# Editing a minibinder for a fish Nudix hydrolase domain

The target is a Nudix hydrolase domain-containing protein from Teleostei.

Target sequence: MDGIKATIKNNLKLFEMGNTFSDLPELPKASVLIPLLMKSGEMHVLMTVRSLELRSSAGMICFPGGKYDPIDRNEIDTALRESEEEIGLAPDQVEVVCRLPPIINKSGILVTPVVAFIDDSFKAQPNPAEKLSVVEQKEGNALQVLRVREVEKDTVLF

Starting binder: EEEEEEEAEAERFVLELLQLFLRSQFNFDDEEDKEEAEKAFQRFAKRFREKNGTFDEEDIEFYAR

In silico complex, binder last:
């Protein structure tokens, strides 16, 4: 258990080397949290799905997060603040691992993903005002084919 | 041996997280979005391979499909 978690942390930290992102342009900023939790020896990813058609027609899967607020000291603060507001995830339940390289979305917003392990006893409490639902997905429904090394590849993914 | 397999699994997992993040930010039914996501993924994967030295092109292509 702890071995694979530590290995994942080491791999993720490769992306925090140096000033790789110091030259990014001044753009509106947002952060999302990619919350990982270990359940029964399996890694799970917690995601959100907006119940409204706010993302045009695509019902896209999302991560908890939102736009930068001046109270935030950094991208991690943004991700944690928004996650607590949206799904009740307390900051003391979060072990931040690293940031992944940001991307610029179609709206010109610089989005930084923050990867973290969360307490496996956490139970999501979606904020009704946010009009979202929470999906906890066992180690990649889209990813399961790629992660399962001792299980059949014919296992159905969603 | 065992450690190498676990390392390879962890590396694949990291790239899978990147793919999932990109799918959360881009509409893969939109050709322009898909192209931008693929650019971001390949830039990220190339840097990851350079730092690790253990990934090959086949593994990354597999995740992108």
């Amino acid at each position: 258990m702890d071995g694979i978690k530590a290995t994942i942390k080491n791999n993720l930290k490769l992306f925090e080397m140096g000033n790789t992102f110091s030259d990014l342009p001044e753009l509106p900023k947002a952060s999302v949290l990619i919350p990982l939790l270990m359940k029964s020896g399996e890694m799970h990813v917690l995601m959100t799905v907006r119940s409204l058609e706010l993302r045009s027609s695509a019902g896209m899967i999302c991560f908890p997060g939102g736009k930068y607020d001046p109270i935030d000291r950094n991208e991690i603060d943004t991700a944690l603040r928004e996650s607590e507001e949206e799904i009740g995830l307390a900051p003391d339940q979060v072990e931040v691992v690293c940031r992944l390289p940001p991307i610029i979305n179609k709206s010109g917003i610089l989005v930084t993903p923050v990867v973290a392990f969360i307490d496996d006893s956490f139970k999501a409490q979606p904020n009704p005002a946010e009009k979202l639902s929470v999906v906890e997905q066992k180690e990649g429904n889209a990813l399961q084919v790629l992660r399962v090394r001792e299980v059949e590849k014919d296992t159905v993914l969603f | 041996e065992e450690e190498e397999e676990e390392e390879a699994e962890a590396e694949r997992f990291v790239l899978e997280l990147l793919q999932l993040f990109l799918r959360s930010q881009f509409n893969f039914d939109d050709e322009e979005d898909k192209e931008e996501a693929e650019k971001a993924f390949q830039r990220f994967a190339k840097r990851f391979r350079e730092k690790n030295g253990t990934f090959d092109e086949e593994d990354i292509e597999f995740y992108a499909r």

Every structure and outcome here is a computed prediction, and none has been tested in the lab.

## The first helix and its neighbours

What happens when the binder's Arg12 and Glu16 both change to Lys?

Prediction: Predicted affinity holds steady, so the starting design remains the parent sequence, on which the next step builds. Position 12 has no lasting target contact with either side chain. Lys16 gives up Glu16's contact with the target's Leu143, apparently at little cost.

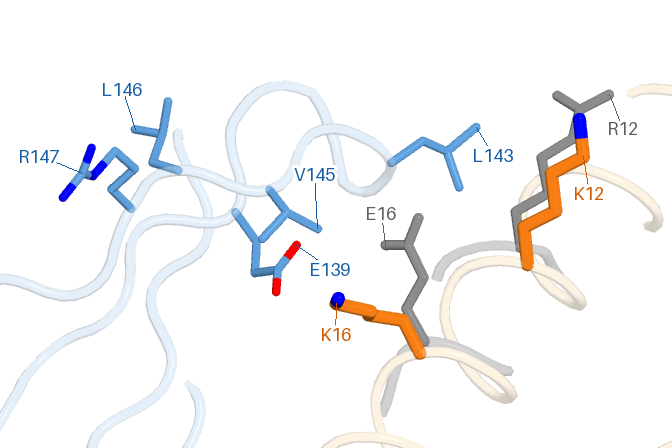
Glu16 to Lys and Arg12 to Lys, with old side chains gray, new ones orange, and target residues including Glu139 and Leu143 blue. Only one of the repeated predictions is pictured each time, with dashes for its possible hydrogen bonds; a bond that most other predictions lack is treated as absent in the text.

What about Arg23 to Pro in the first helix, with Glu32 to Lys in the second?

Prediction: This design is predicted to bind far worse. Arg23 only grazes the target's Met60 and Glu32 has no steady partner, yet the variant cannot be placed reliably. Proline lacks the backbone NH that a helix needs, so a distorted helix is one possible cause.

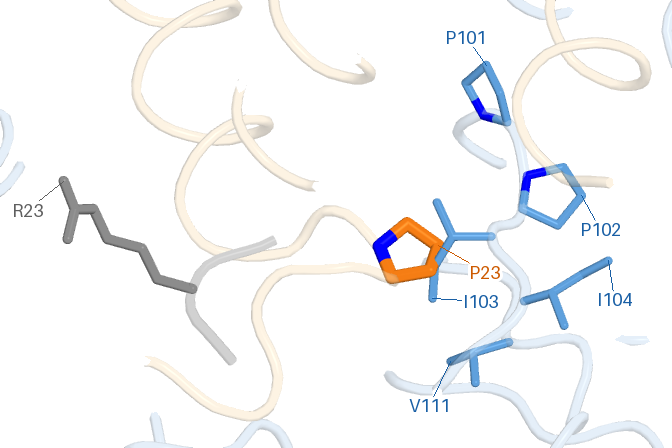
Arg23 to Pro, overlaid on the earlier pose, with target Pro101, Ile103 and Val111.

How does the binder respond to Asp30 to Trp and Phe44 to Trp?

Prediction: Predicted affinity falls. In the binder's loop, Trp30 forfeits a salt bridge to the target's Lys106. In the second helix, Trp44 keeps Phe44's contact with target Pro101, hydrogen bonds to its backbone and reaches Ile103. The pose shifts, and these gains may not repay the losses.

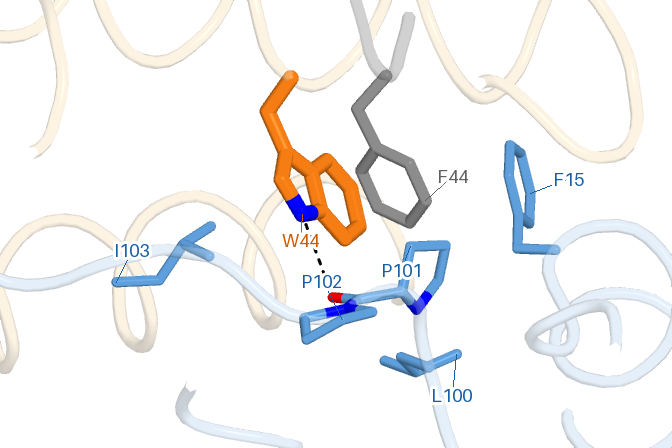
Phe44 to Trp, with target Phe15, Pro101 and Ile103.

What comes of Glu7 to Lys and Glu16 to Met, both in the first helix?

Prediction: The pair is predicted to bind about as well as the parent sequence, which stays. Lys7 loses faint contacts with the target's Thr7 and Asn11. Met16 rests against target Glu139 as well as Leu143, with no evident net benefit.

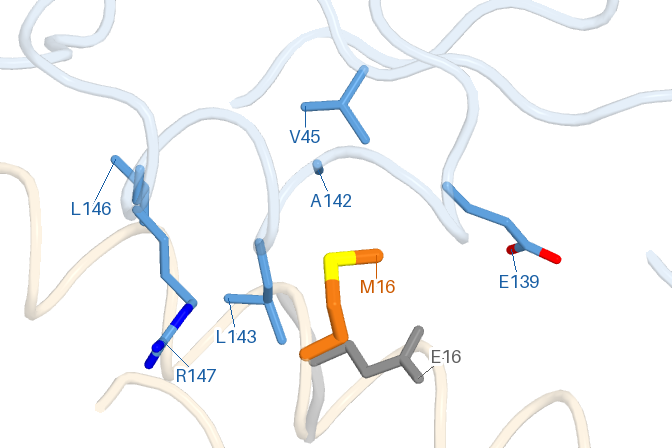
Glu16 to Met, with target Glu139 and Leu143.

## Along the target's hydrophobic face

Where do Ala10 to Tyr and Leu22 to Asp lead?

Prediction: Predicted affinity falls sharply, and no trustworthy pose emerges. Ala10 fits against the target's Thr7 and Ile8, where a ring may have no room. Leu22 brushes target Ile103, and Asp is both charged and a poorer helix former. Either edit could be responsible.

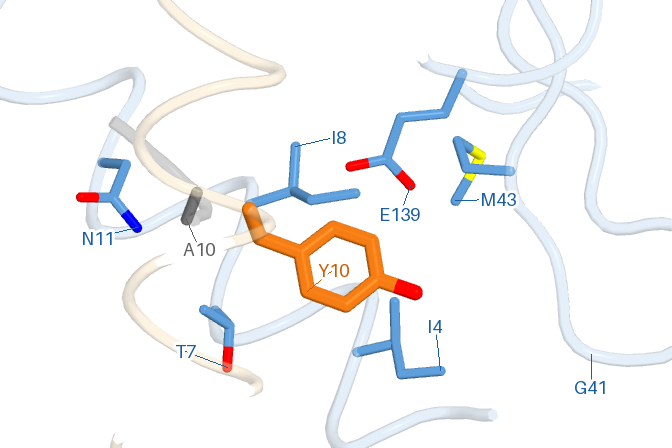
Ala10 to Tyr, with target Thr7, Ile8 and Asn11.

And Leu20 to Pro with Ser24 to Val?

Prediction: The binder is predicted to bind much worse. In the parent sequence, Leu20 lies against the target's Met47 and Phe63, and Ser24 also meets Phe63. The variant's placement is uncertain, plausibly because proline disrupts the first helix while removing a hydrophobic side chain, though Val24 may contribute.

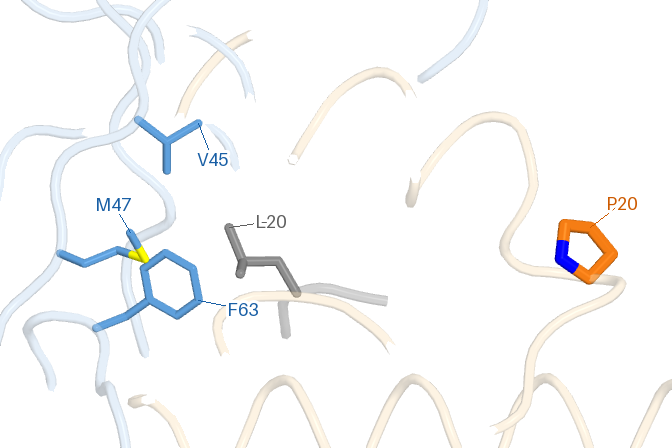
Leu20 to Pro, overlaid on the earlier pose, with target Val45, Met47 and Phe63.

What do Glu9 to Arg and Leu17 to Ile do?

Prediction: Predicted affinity rises, and both edits enter the parent sequence. Glu9 sits near the target's Glu139, negative beside negative. Arg9 instead forms a salt bridge with it, hydrogen bonds to the backbone of target Gly41 and touches Ile4. Ile17 keeps the contact with target Leu36 and adds Ile34. Charge matching and fuller packing could both help.

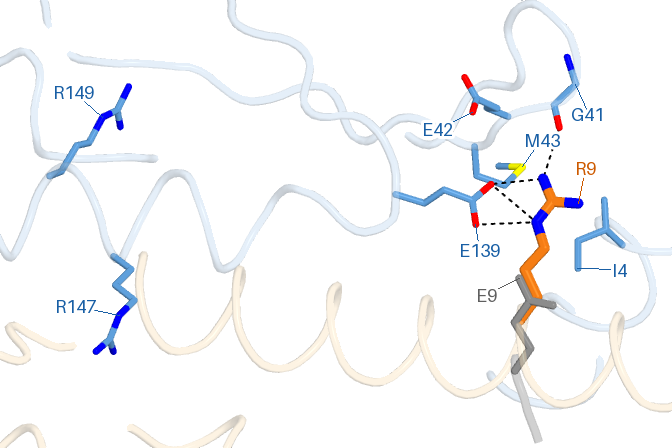
Glu9 to Arg, with target Ile4, Gly41 and Glu139.

How do Phe13 to Asn and Asp33 to Ser fare?

Prediction: Together they are predicted to bind worse. Phe13 spans the target's Ile8, Leu36, Met43, Val45 and Glu139. The smaller, polar Asn13 hydrogen bonds to Glu139 but loses Leu36 and Val45, probably a poor trade on such a greasy patch. In the second helix, Ser33 swaps packing against target Lys106 for a hydrogen bond.

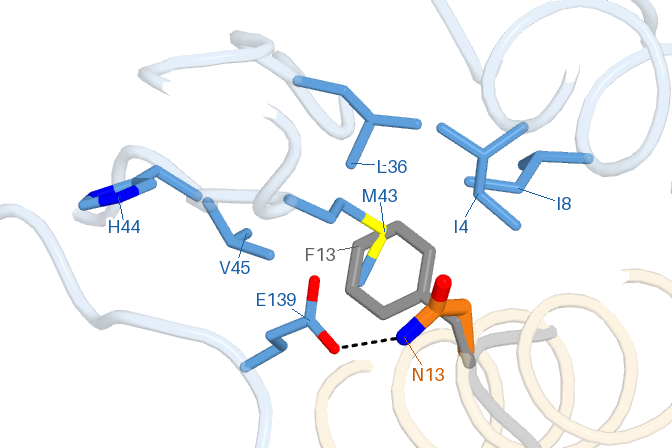
Phe13 to Asn, with target Ile8, Leu36, Met43 and Val45.

What follows from Ser24 to Thr and Ala40 to Tyr?

Prediction: This step increases predicted affinity, and both edits carry forward. Thr24 stays on the target's Phe63, exchanging Ile61 for Cys62. In the second helix, Ala40 hardly reaches target Ile103, whereas Tyr40 covers Phe15, Pro101 and Ile103 and hydrogen bonds to Pro101's backbone. The ring may fill unused space, but the pose also shifts and neither edit is tested alone.

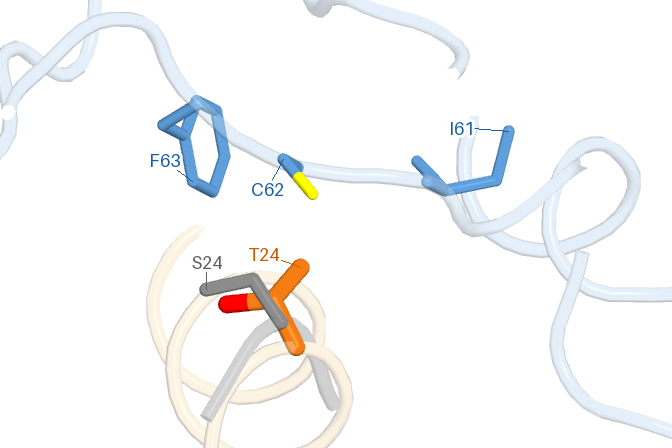
Ser24 to Thr, with target Ile61, Cys62 and Phe63.

What is the effect of Ile17 to Met with Ala64 to Phe?

Prediction: The result is predicted to bind better and becomes the parent sequence. Met17 retains the target's Leu12, Ile34 and Leu36 and extends to Val115, suggesting that a long, flexible side chain suits this hydrophobic cluster. Position 64, in the third helix, has no stable target contact before or after, though an indirect effect is possible.

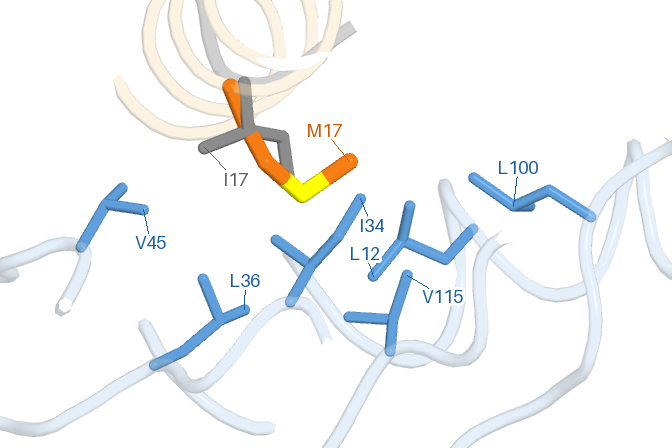
Ile17 to Met, with target Leu12, Ile34, Leu36 and Val115.

## Polar contacts and the packing beside them

What if the edits are Glu6 to Leu and Glu61 to Lys?

Prediction: Predicted affinity is essentially unchanged, and neither edit is kept. Leu6 still lies against the target's Gly3 and Ile4 but loses Glu6's hydrogen bonds to Thr7 and the Ile4 backbone, so those bonds seem dispensable. Position 61, in the third helix, engages the target in neither form.

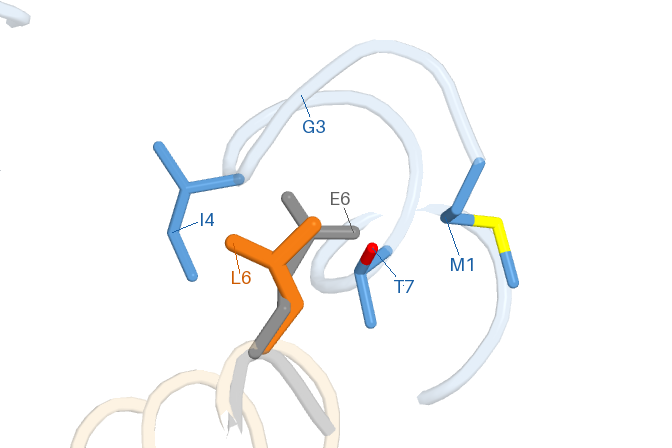
Glu6 to Leu, with target Gly3, Ile4 and Thr7.

How about Leu20 to Met and Asp33 to Pro?

Prediction: Predicted affinity decreases. Met20 meets the same target residues as Leu20, including Val45, Met47 and Phe63. Pro33 loses both the packing and the salt bridge with target Lys106. That loss could explain the result, as could helix strain or a subtly poorer fit of methionine.

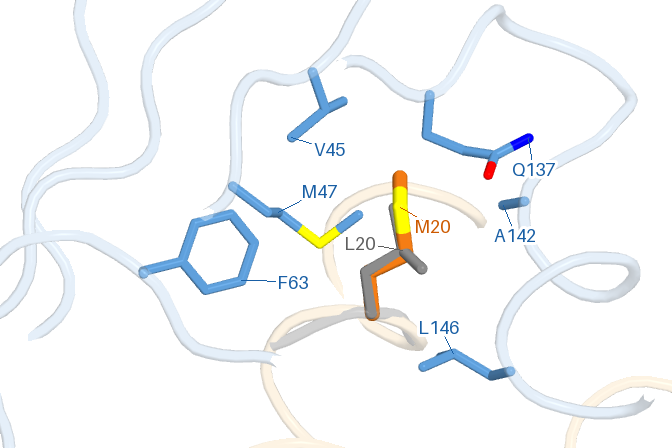
Leu20 to Met, with target Val45, Met47 and Phe63.

What happens with Glu11 to Pro and Tyr63 to Met?

Prediction: The variant is predicted to bind worse. Direct contacts explain little: position 11 skims the target's Asn11 either way, and position 63 has no regular partner. However, the binder's Glu6 lets go of target Gly3 and Ile4, hinting that proline disturbs the start of the first helix.

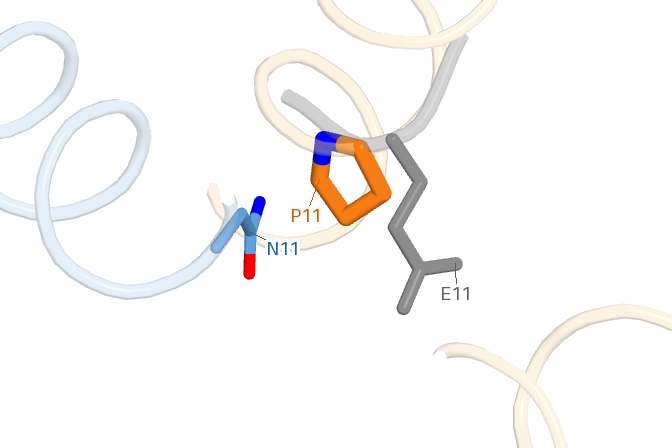
Glu11 to Pro, with target Asn11.

Where do Glu16 to Gln and Phe26 to Asn leave the binder?

Prediction: Its predicted affinity falls. Glu16 hydrogen bonds to the backbone of target Gly140, and Gln16 extends this to Lys138 and Asn141. In the binder's loop, Asn26 only grazes target Ile103, on which Phe26 rests. The lost hydrophobic cover may outweigh the new hydrogen bonds.

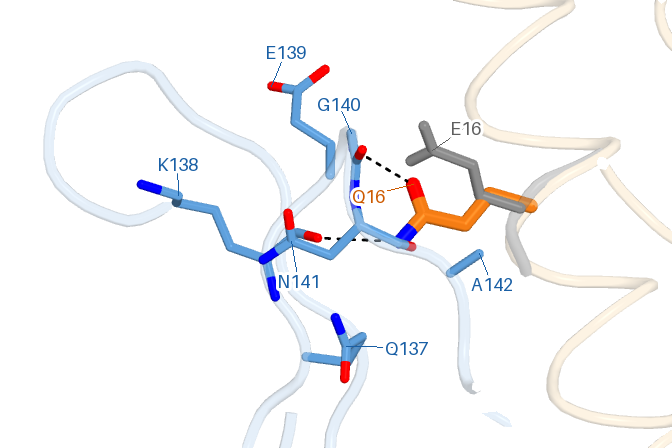
Glu16 to Gln, with target Lys138, Gly140 and Asn141.

What do Glu16 to Ser and Arg47 to Ser bring?

Prediction: Predicted affinity stays about level, and the parent sequence stands. Ser16 drops the contacts with target Gly140 and Ala142, again suggesting a tolerant position. In the second helix, Ser47 touches the target's Phe15, as Arg47 does.

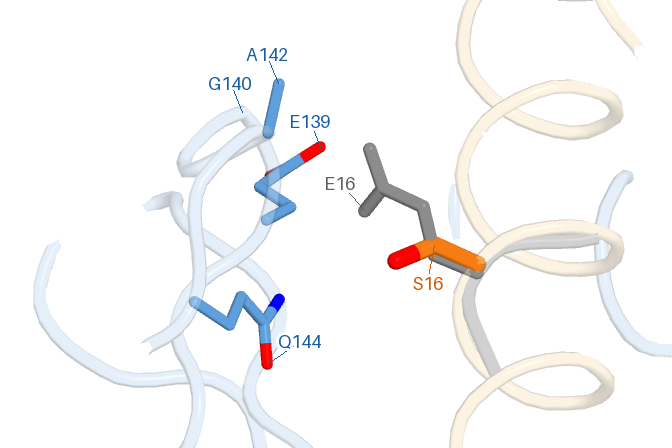
Glu16 to Ser, with target Gly140 and Ala142.

How does the binder take Asn27 to Arg and Tyr40 to Arg?

Prediction: It is predicted to bind far worse. In the loop, Asn27's light touch on the target's Lys153 becomes a meeting of positive charges. Arg40 hydrogen bonds to the backbone of target Ile104 but abandons tyrosine's hold on Pro101 and Ile103. The pose shifts, and the binder's Phe13 and Met17 lose contacts too. Repulsion and lost packing may both matter.

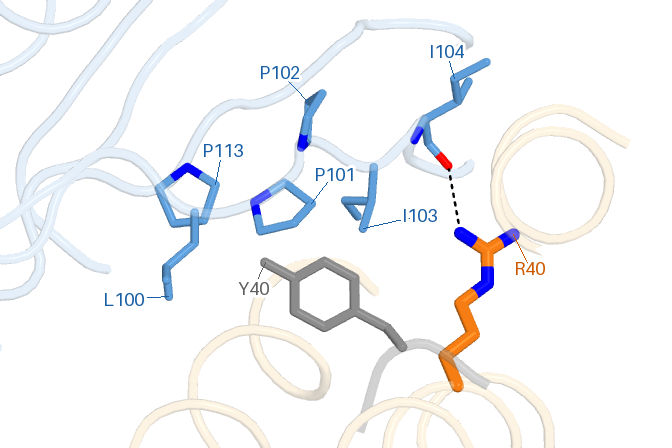
Tyr40 to Arg, with target Pro101, Ile103 and Ile104.

## The whole interface

The best design combines Glu9 to Arg, Leu17 to Met (by way of Ile), Ser24 to Thr, Ala40 to Tyr and Ala64 to Phe. It is predicted to bind far better than the start, with a confidently modelled interface.

Final binder: EEEEEEEARAERFVLEMLQLFLRTQFNFDDEEDKEEAEKYFQRFAKRFREKNGTFDEEDIEFYFR

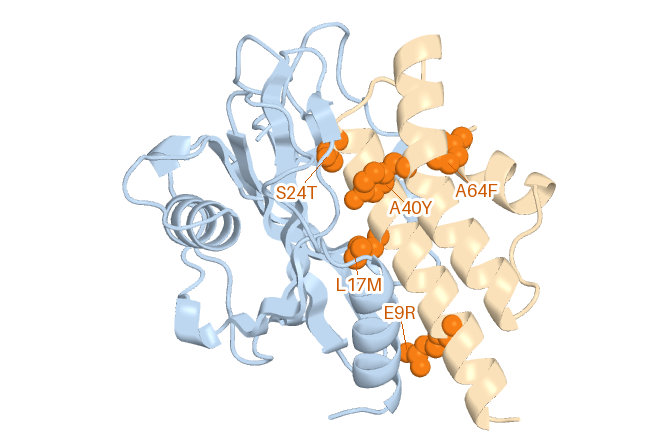
The final complex, with the target pale blue, the binder pale orange and side chains that differ from the start as orange spheres.

Because the edits come in pairs, preferences at single positions are inferences. The predictions favor an unbroken first helix with a hydrophobic face: Phe13 on the target's Ile8, Leu36 and Met43, Met17 reaching target Val115, Leu20 on target Met47 and Phe63, and the unedited Phe21 on target Val32 and Pro113. Small side chains, the binder's Ala10 and Thr24, flank that face.

They also favor aromatic rings at binder positions 26 and 40, over the target's Ile103, and complementary charges: Arg9 opposite target Glu139, and Asp30 and Asp33 opposite target Lys106. Binder positions 6, 7, 12, 16, 47 and 61 appear more forgiving.

The predictions argue against proline in the contacting helices, polar replacements for the interface rings, positive charge beside the target's Lys153, and possibly bulk at binder position 10 or Asp at 22. Here, designs that gain a hydrogen bond while giving up an aromatic ring's packing are consistently predicted to bind worse.